Designing a small protein to bind an acyl carrier protein

The target, an acyl carrier protein from Streptomyces, poses a mixed chemical problem. Its site places exposed leucines among serines, acidic side chains and a few basic ones, so a partner must cover a greasy surface while accommodating polar groups that would otherwise be surrounded by water.

Target sequence: MELAVDSEELRTIVAESLELEPEEVGDGDHFAEDLGMDSLMVLEISSRLEQRYSISVKDESIGSVENLTELRGLVESLLAGESAA

Starting binder, a 91-residue minibinder: SRRRRRRRFLRRLRTLERIFRLRADRYGDDPDFNRLFDIFRRAREDVDDANFRRVIDEYRDADRDLPEENRDRYEELIEVLIDIFEDYANQ

Folding the sequences together gives this model.
Amino acid sequence: MELAVDSEELRTIVAESLELEPEEVGDGDHFAEDLGMDSLMVLEISSRLEQRYSISVKDESIGSVENLTELRGLVESLLAGESAA
Amino acid sequence: SRRRRRRRFLRRLRTLERIFRLRADRYGDDPDFNRLFDIFRRAREDVDDANFRRVIDEYRDADRDLPEENRDRYEELIEVLIDIFEDYANQ
Repeated sequence: MELAVDSEELRTIVAESLELEPEEVGDGDHFAEDLGMDSLMVLEISSRLEQRYSISVKDESIGSVENLTELRGLVESLLAGESAA
Repeated sequence: SRRRRRRRFLRRLRTLERIFRLRADRYGDDPDFNRLFDIFRRAREDVDDANFRRVIDEYRDADRDLPEENRDRYEELIEVLIDIFEDYANQ
């Protein structure tokens, strides 16, 4: 079973949590500095990711992710880790 | 202004409710989760009359009462809840 993360699905999750349109969330836009993400929005994104991908997402992990490209890498890593464990 | 602060607070409460409802899908049978959500519901039902000091105290008690195995799951949510209610309560 392939566990590839759909970048557009991820963009939609982030955009909805930030109350933005998907086209407002660029791959390299800084979540906190460019898009206004705060700790409450981190919790919402964590909750949506855990529900959508059936993964465990630590807030520390989300807090160190700066943009959509890095977030995709984190989710793919978590999916790969859960498969390997 | 007080109106701007209230509007921000209500927006945060809406986001918190979404978080609770998303997590309820996986944790809705967990008494620790339900305790946190029940405190939130009571505070939200009567925002203008809510005793936010009591709400904060209830979250601190819930945090203290968490079993070790559940601490990682709930501690950040509790911290954010306390911060949001404290921020609004402290004029």

Every structure and every verdict on binding here comes from computation rather than measurement. The binder meets the target through its first and fourth helices. Each step makes substitutions in the baseline, the best binder so far, which at first is the starting design.

Binder Thr15, in the first helix, rests against target Leu40 and Glu44, while Asp72, in the fourth, grazes target Lys58. Is isoleucine in place of Thr15, with tyrosine in place of Asp72, likely to harm binding? Yes, it is likely harmful. Ile15 keeps target Leu40 but trades Glu44 for Met41, and Tyr72 finds no lasting partner. Either substitution could be responsible.

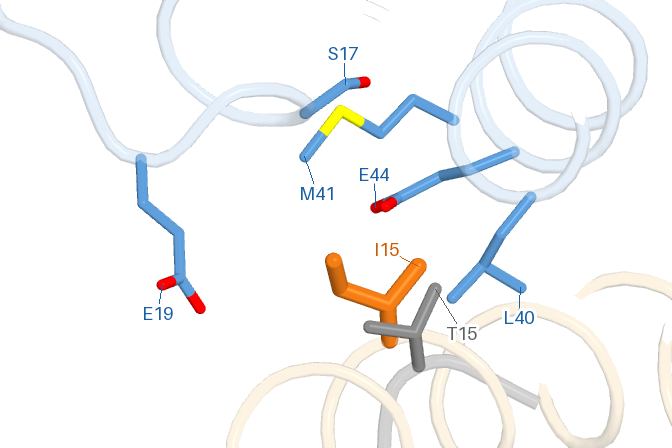
Isoleucine in place of binder Thr15 near target Leu40, Met41 and Glu44, with the old side chain gray, the new one orange and target residues blue. These views use one predicted model apiece and draw its polar contacts as dashes; a bond that most other predictions lack is treated as absent in the text.

Binder Ile19, in the first helix, lies against target Leu43 and Glu44. With leucine in place of Ile19, is the design expected to keep, gain or lose binding? It is likely to lose binding. Leu19 touches only target Leu43, and binder Arg23 loses its hydrogen bond to that residue's backbone. Leucine is as greasy as isoleucine, so the position of the branch probably matters.

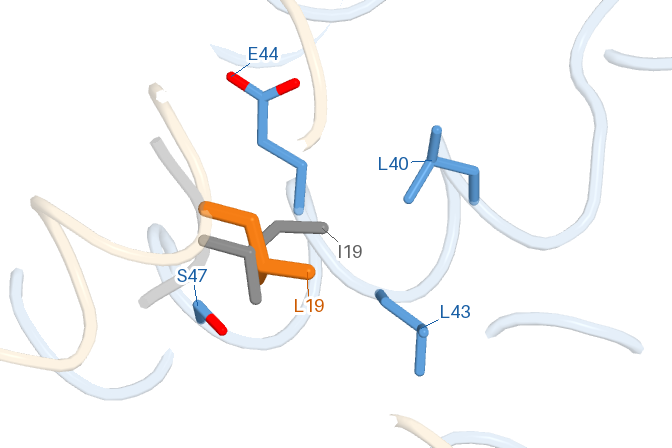
Leucine in place of binder Ile19, with target Leu43 and Glu44.

Binder Val80, in the fourth helix, sits against target Leu40 and Leu43. Does isoleucine in place of Val80 improve or worsen predicted binding? It worsens it. Ile80 reaches both leucines, but the bond from binder Arg23 to the target backbone disappears. The extra carbon may nudge the surfaces out of register.

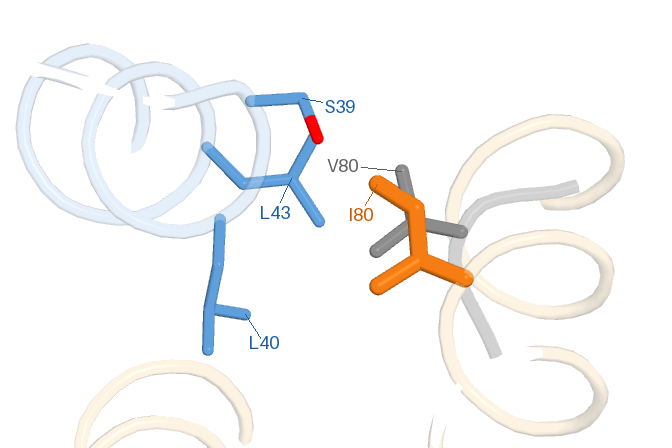
Isoleucine in place of binder Val80, with target Leu40 and Leu43.

Binder Leu22, in the first helix, leans on target Ser47, and Glu76, in the fourth, on target Leu43 and Asp59. If the baseline acquires glutamine in place of Leu22 and arginine in place of Glu76, which way would binding move? Downward, most likely. Gln22 stays against target Ser47, while Arg76 touches Asp59 without a salt bridge and leaves Leu43. Less nonpolar contact is a plausible cause, though the two substitutions cannot be separated.

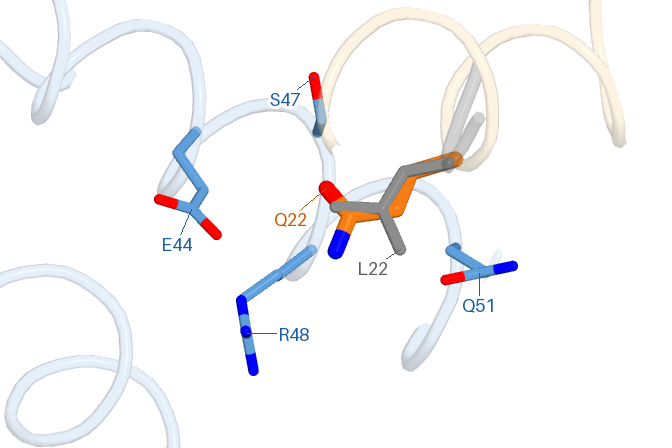
Glutamine in place of binder Leu22, with target Ser47, Arg48 and Gln51.

Binder Arg18, in the first helix, forms a salt bridge with target Glu44 near the like charge of target Arg48, and its neighbor Ile19 touches target Leu43 and Glu44. Can we put lysine in place of Arg18 and methionine in place of Ile19 without losing binding? No, predicted binding drops sharply. Lys18 preserves the bridge, but Met19 loses target Glu44, as leucine did. That makes methionine a suspect without clearing lysine.

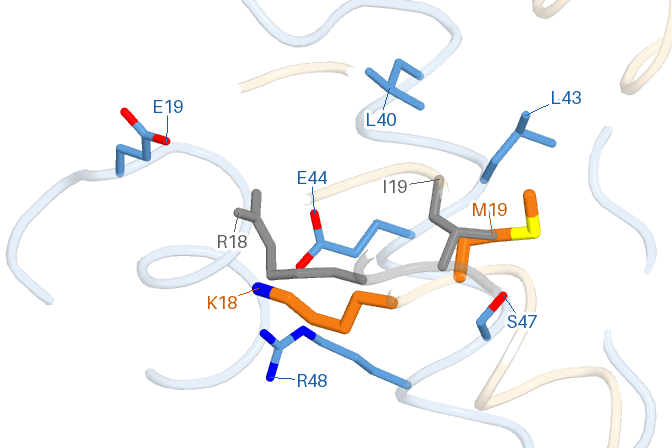
Lysine in place of binder Arg18 and methionine in place of Ile19, with target Leu43, Glu44 and Arg48.

Is leucine in place of binder Val80, the contact for target Leu40 and Leu43, likely to harm binding? Yes, the prediction is weaker. Leu80 exchanges target Leu40 for Ser39, and binder Arg23 again loses its bond to the target backbone. Both larger side chains disturb the same bond, suggesting that this space suits something as compact as valine.

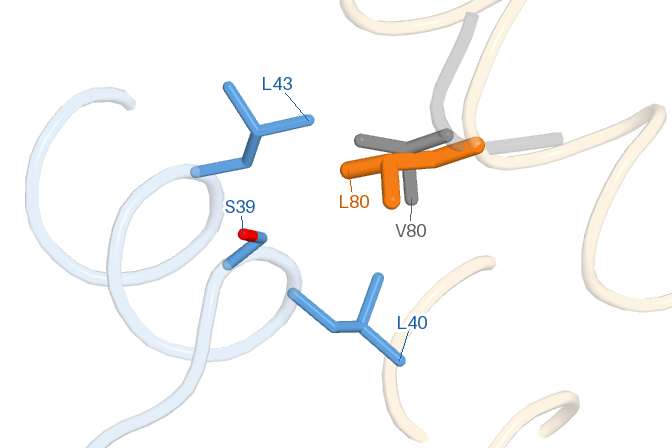
Leucine in place of binder Val80, with target Ser39, Leu40 and Leu43.

With proline in place of binder Arg18, the salt bridge partner of target Glu44, should we expect binding to be kept, gained or lost? A large loss is likely, and the variant has no reliably modelled position on the target. Proline has neither a charge nor a backbone amide hydrogen, so it probably removes the bridge and distorts the helix at once.

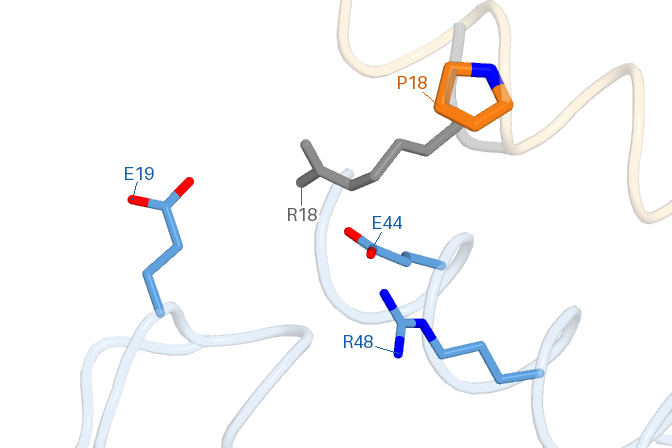
Proline in place of binder Arg18, with target Glu19, Glu44 and Arg48.

Binder Asp25, in the first helix, hydrogen bonds to target Gln51, while Phe52, in the third, has no regular contact with the target. Does leucine in place of both Asp25 and Phe52 improve or worsen predicted binding? It improves it, and this variant becomes the baseline. Leu25 rests against target Gln51, and Leu52 remains out of contact. Shedding a negative charge near an acidic target may help, but so might repacking within the binder, and neither substitution is tested alone.

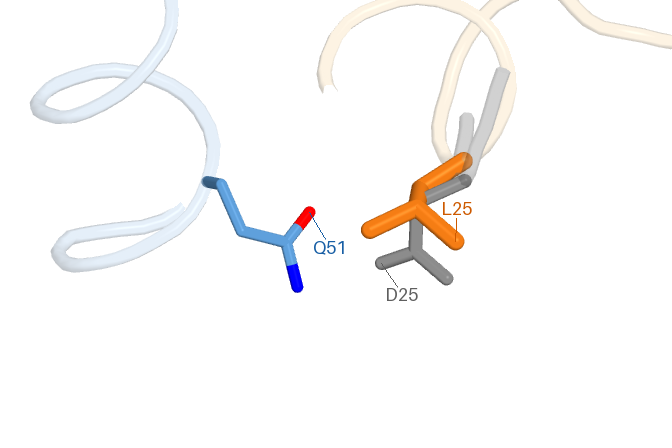
Leucine in place of binder Asp25, with target Gln51.

In this baseline, binder Leu22 lies against target Ser47 and Arg48. With alanine in place of Leu22, which direction would binding take? Most likely downward. Ala22 only brushes target Ser47 and Gln51. A methyl group seems too short to cover this surface, where even polar residues offer carbon atoms for contact.

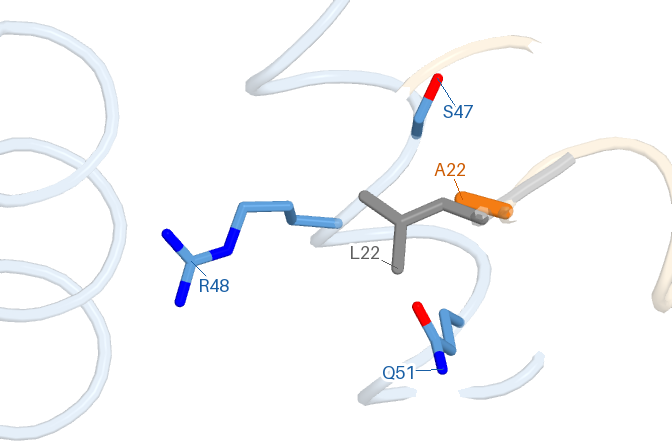
Alanine in place of binder Leu22, with target Ser47, Arg48 and Gln51.

Binder Leu22 covers target Ser47 and Arg48, and Leu25 meets target Gln51. Can we use isoleucine in place of Leu22 and phenylalanine in place of Leu25 without weakening binding? No, binding likely drops. Ile22 swaps target Arg48 for Gln51, which Phe25 hardly reaches, and binder Arg26 loses its hydrogen bond to the backbone of target Ile55. Both newcomers are nonpolar, so the shape of one or both may be at fault.

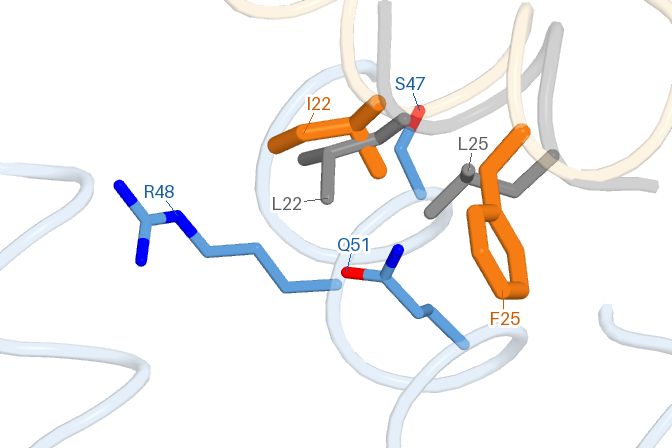
Isoleucine in place of binder Leu22 and phenylalanine in place of Leu25, with target Ser47, Arg48 and Gln51.

Binder Glu17 belongs to the first helix and has no consistent partner on the target. Is aspartate in place of Glu17 likely to be harmful? No, it is likely neutral, and the baseline stays. Asp17 also makes no lasting contact and keeps the same charge. A salt bridge appears elsewhere, between binder Asp72 and target Lys58, without evident benefit.

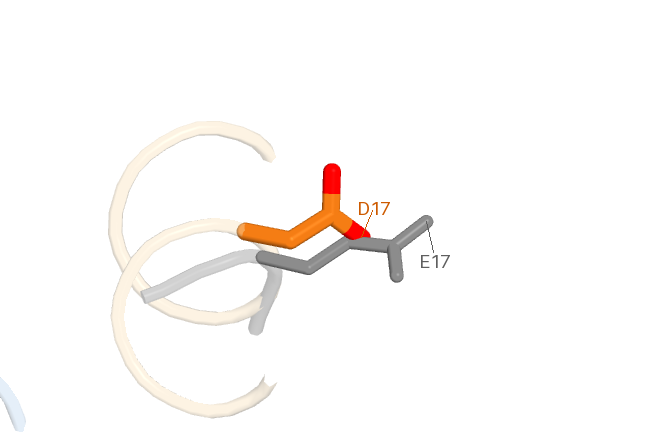
Aspartate in place of binder Glu17, with no target residue near enough to be drawn.

Binder Arg23, in the first helix, hydrogen bonds to target Ser47 and the Leu43 backbone, and here forms a salt bridge with target Asp59. With aspartate in place of Arg23, is binding expected to hold, rise or fall? It is expected to fall steeply. Asp23 merely grazes target Ser47, and binder Arg26 loses its bond to the target backbone. A short acid cannot donate arginine's hydrogen bonds and probably repels target Asp59.

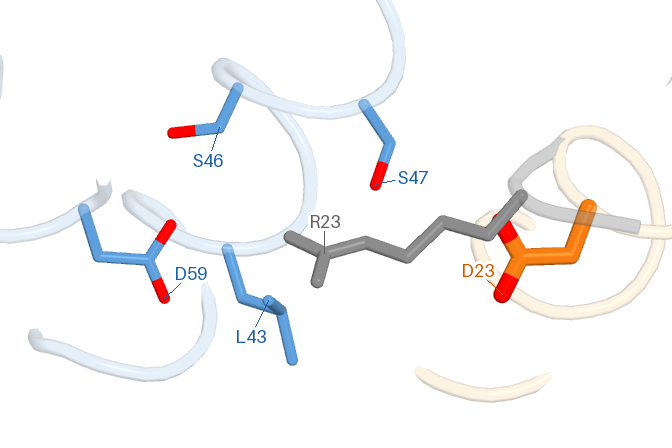
Aspartate in place of binder Arg23, with target Leu43, Ser46, Ser47 and Asp59.

Binder Leu16, in the first helix, presses against target Leu40. Does aspartate in place of Leu16 make predicted binding better or worse? Much worse, and no trustworthy arrangement of the complex emerges. Burying a carboxylate against leucine strips away its water without offering a partner, which is the likely cost.

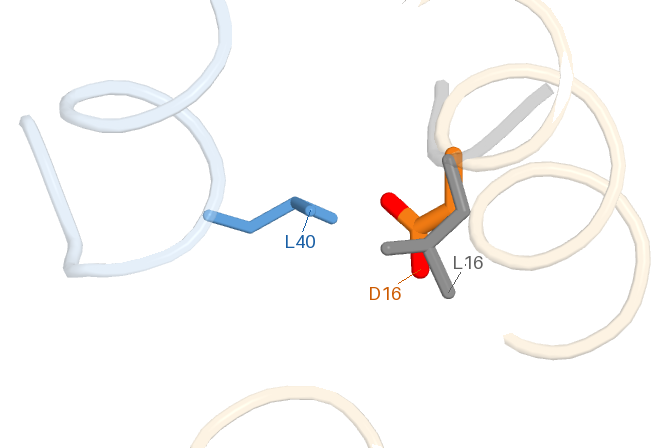
Aspartate in place of binder Leu16 near target Leu40, with the variant laid onto the earlier design's pose.

Suppose the baseline takes threonine in place of binder Ile19, which touches target Leu43 and Glu44. Where would binding go? Far downward, most likely. Thr19 retains only target Leu43, and binder Glu76 slips off that leucine. Threonine branches like isoleucine but is smaller and more polar. Leucine, methionine and threonine all lose target Glu44, so this position seems to need isoleucine's shape and bulk together.

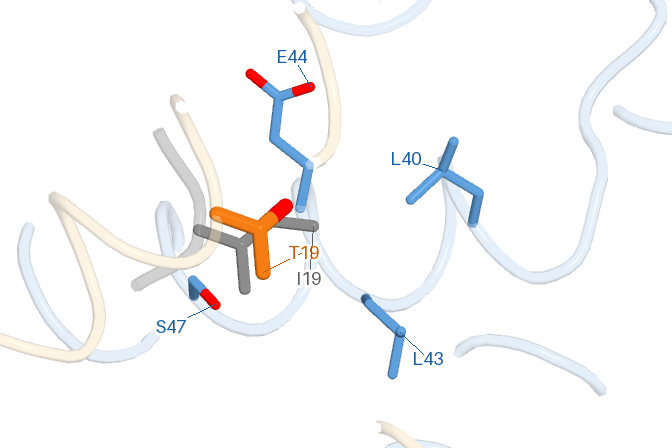
Threonine in place of binder Ile19, with target Leu43 and Glu44.

Binder Glu76 lies against target Leu43 and Asp59. Can we put leucine in place of Glu76 without sacrificing binding? Yes, binding is predicted to improve, and the substitution joins the baseline. Leu76 touches the same residues, probably suiting target Leu43 better while removing an acid from beside Asp59. Elsewhere, binder Arg26 gains a hydrogen bond to target Ser56, binder Tyr27 settles against target Glu50, and binder Asp72 pairs with target Lys58, although Leu25 leaves target Gln51.

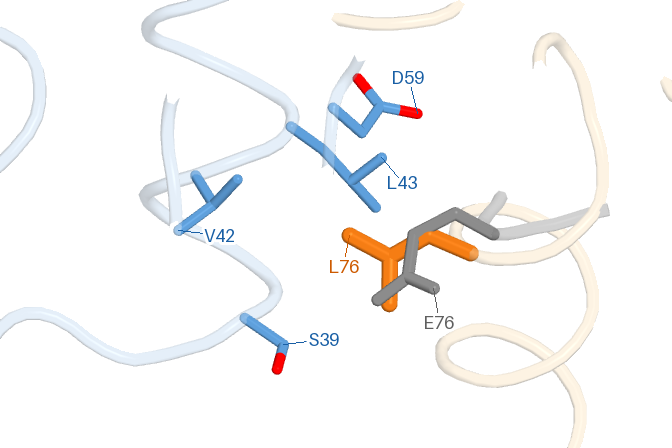
Leucine in place of binder Glu76, with target Val42, Leu43 and Asp59.

Binder Arg18 still bridges to target Glu44, and Leu76 now meets target Leu43 and Asp59. Is glutamine in place of Arg18, with isoleucine in place of Leu76, likely to hurt binding? Yes, it likely does. Gln18 loses the bridge and only skims target Arg48, while Ile76 adds contact with target Glu60. Binder Arg23 and Tyr27 lose hydrogen bonds to target Ser46 and Glu50, respectively. The missing charge, the altered branching or both could account for the decline.

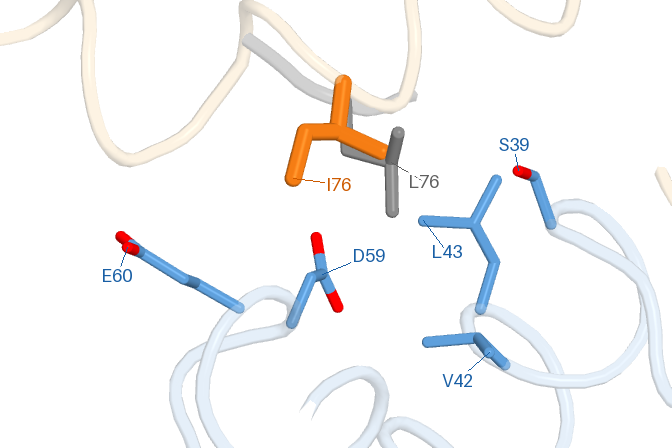
Isoleucine in place of binder Leu76, with target Leu43, Asp59 and Glu60.

Binder Arg12, in the first helix, lies along target Leu40, while Arg23 bonds to target Ser46, Ser47, Asp59 and the Leu43 backbone. With tyrosine in place of Arg12 and isoleucine in place of Arg23, is binding expected to be kept, gained or lost? Much of it is likely lost. Tyr12 maintains the contact with target Leu40, but Ile23 makes none of arginine's bonds, and binder Arg26 and Tyr27 release target Ser56 and Glu50. The earlier aspartate result points toward position 23, though tyrosine may contribute.

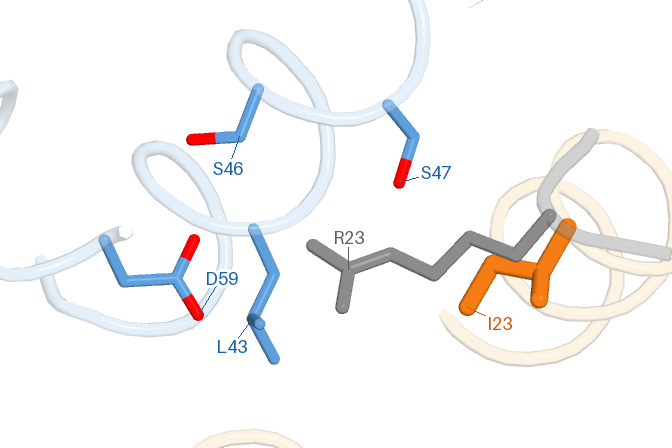
Isoleucine in place of binder Arg23, with target Leu43, Ser46, Ser47 and Asp59.

Binder Tyr27, in the first helix, rests on target Glu50 and hydrogen bonds to it. Does arginine in place of Tyr27 improve or worsen predicted binding? Neither; it looks neutral, so the baseline keeps tyrosine. Arg27 forms a salt bridge with target Glu50, while binder Asp72 loses its bridge to target Lys58. One polar interaction seems to stand in for another.

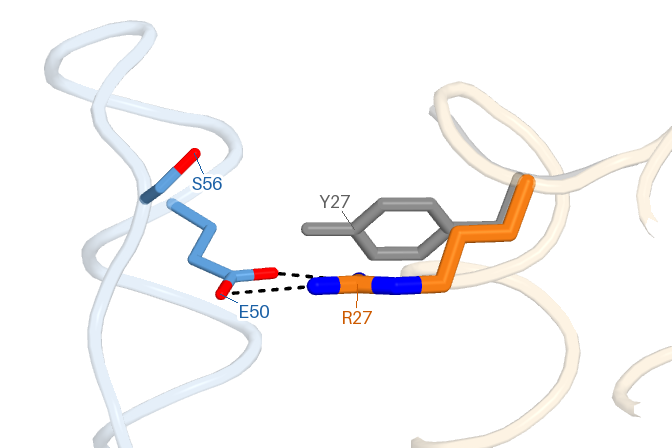
Arginine in place of binder Tyr27, with target Glu50 and Ser56.

Binder Arg23 links target Ser46, Ser47, Asp59 and the Leu43 backbone, while Leu76 covers target Leu43 and Asp59. If the baseline acquires glycine in place of Arg23 and asparagine in place of Leu76, which way would binding move? Sharply downward, most likely. Gly23 has no stable contact, Asn76 scarcely touches leucine's former partners, and the bonds to target Ser56 and Glu50 vanish. Losing both polar and nonpolar contacts around target Leu43 probably explains the fall, although each substitution's share is unknown.

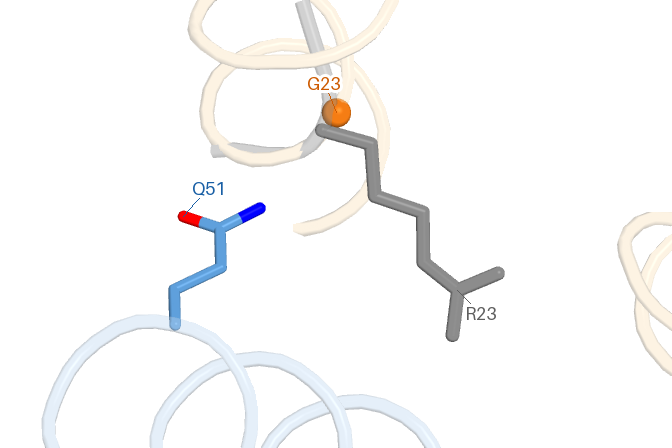
Glycine in place of binder Arg23, with target Gln51 drawn and the old binder laid onto the new pose.

The best design overall carries leucine in place of Asp25, Phe52 and Glu76. It is predicted to bind far better than the starting design, and its interface is modelled with confidence.

Final sequence: SRRRRRRRFLRRLRTLERIFRLRALRYGDDPDFNRLFDIFRRAREDVDDANLRRVIDEYRDADRDLPEENRDRYELLIEVLIDIFEDYANQ

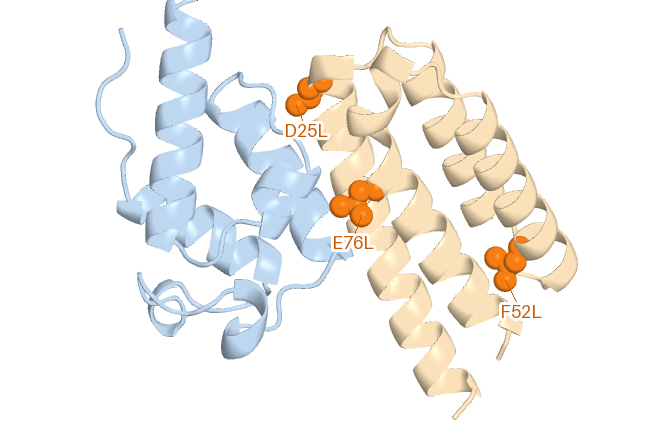
The whole final complex, with the target pale blue, the binder pale orange and the side chains that differ from the start as orange spheres.

For this target, the predictions favor closely fitted nonpolar side chains around its Leu40 and Leu43. On the binder, that means leucine at 16 and 76, isoleucine at 19 and a compact valine at 80, supported by Arg12, Thr15, Leu77 and Ile84. Binder Leu22 extends the cover over target Ser47, Arg48 and Gln51. Leucines at binder positions 25 and 52 are favored as a pair, though neither touches the target steadily in the final model.

The predictions also favor long, positively charged hydrogen bond donors beside that patch. Binder Arg23 serves target Ser46, Ser47, Asp59 and the Leu43 backbone, and every variant without it fares far worse. Binder Arg18 pairs with target Glu44, and binder Arg26, itself never varied, reaches target Ser56 and the Ile55 backbone. Either tyrosine or arginine at binder position 27 suits target Glu50. What the predictions discourage in the binder is an acid at 16, 23 or 76, proline at 18, a tiny side chain at 22, extra bulk at 80, and any assumption that one greasy side chain can replace another.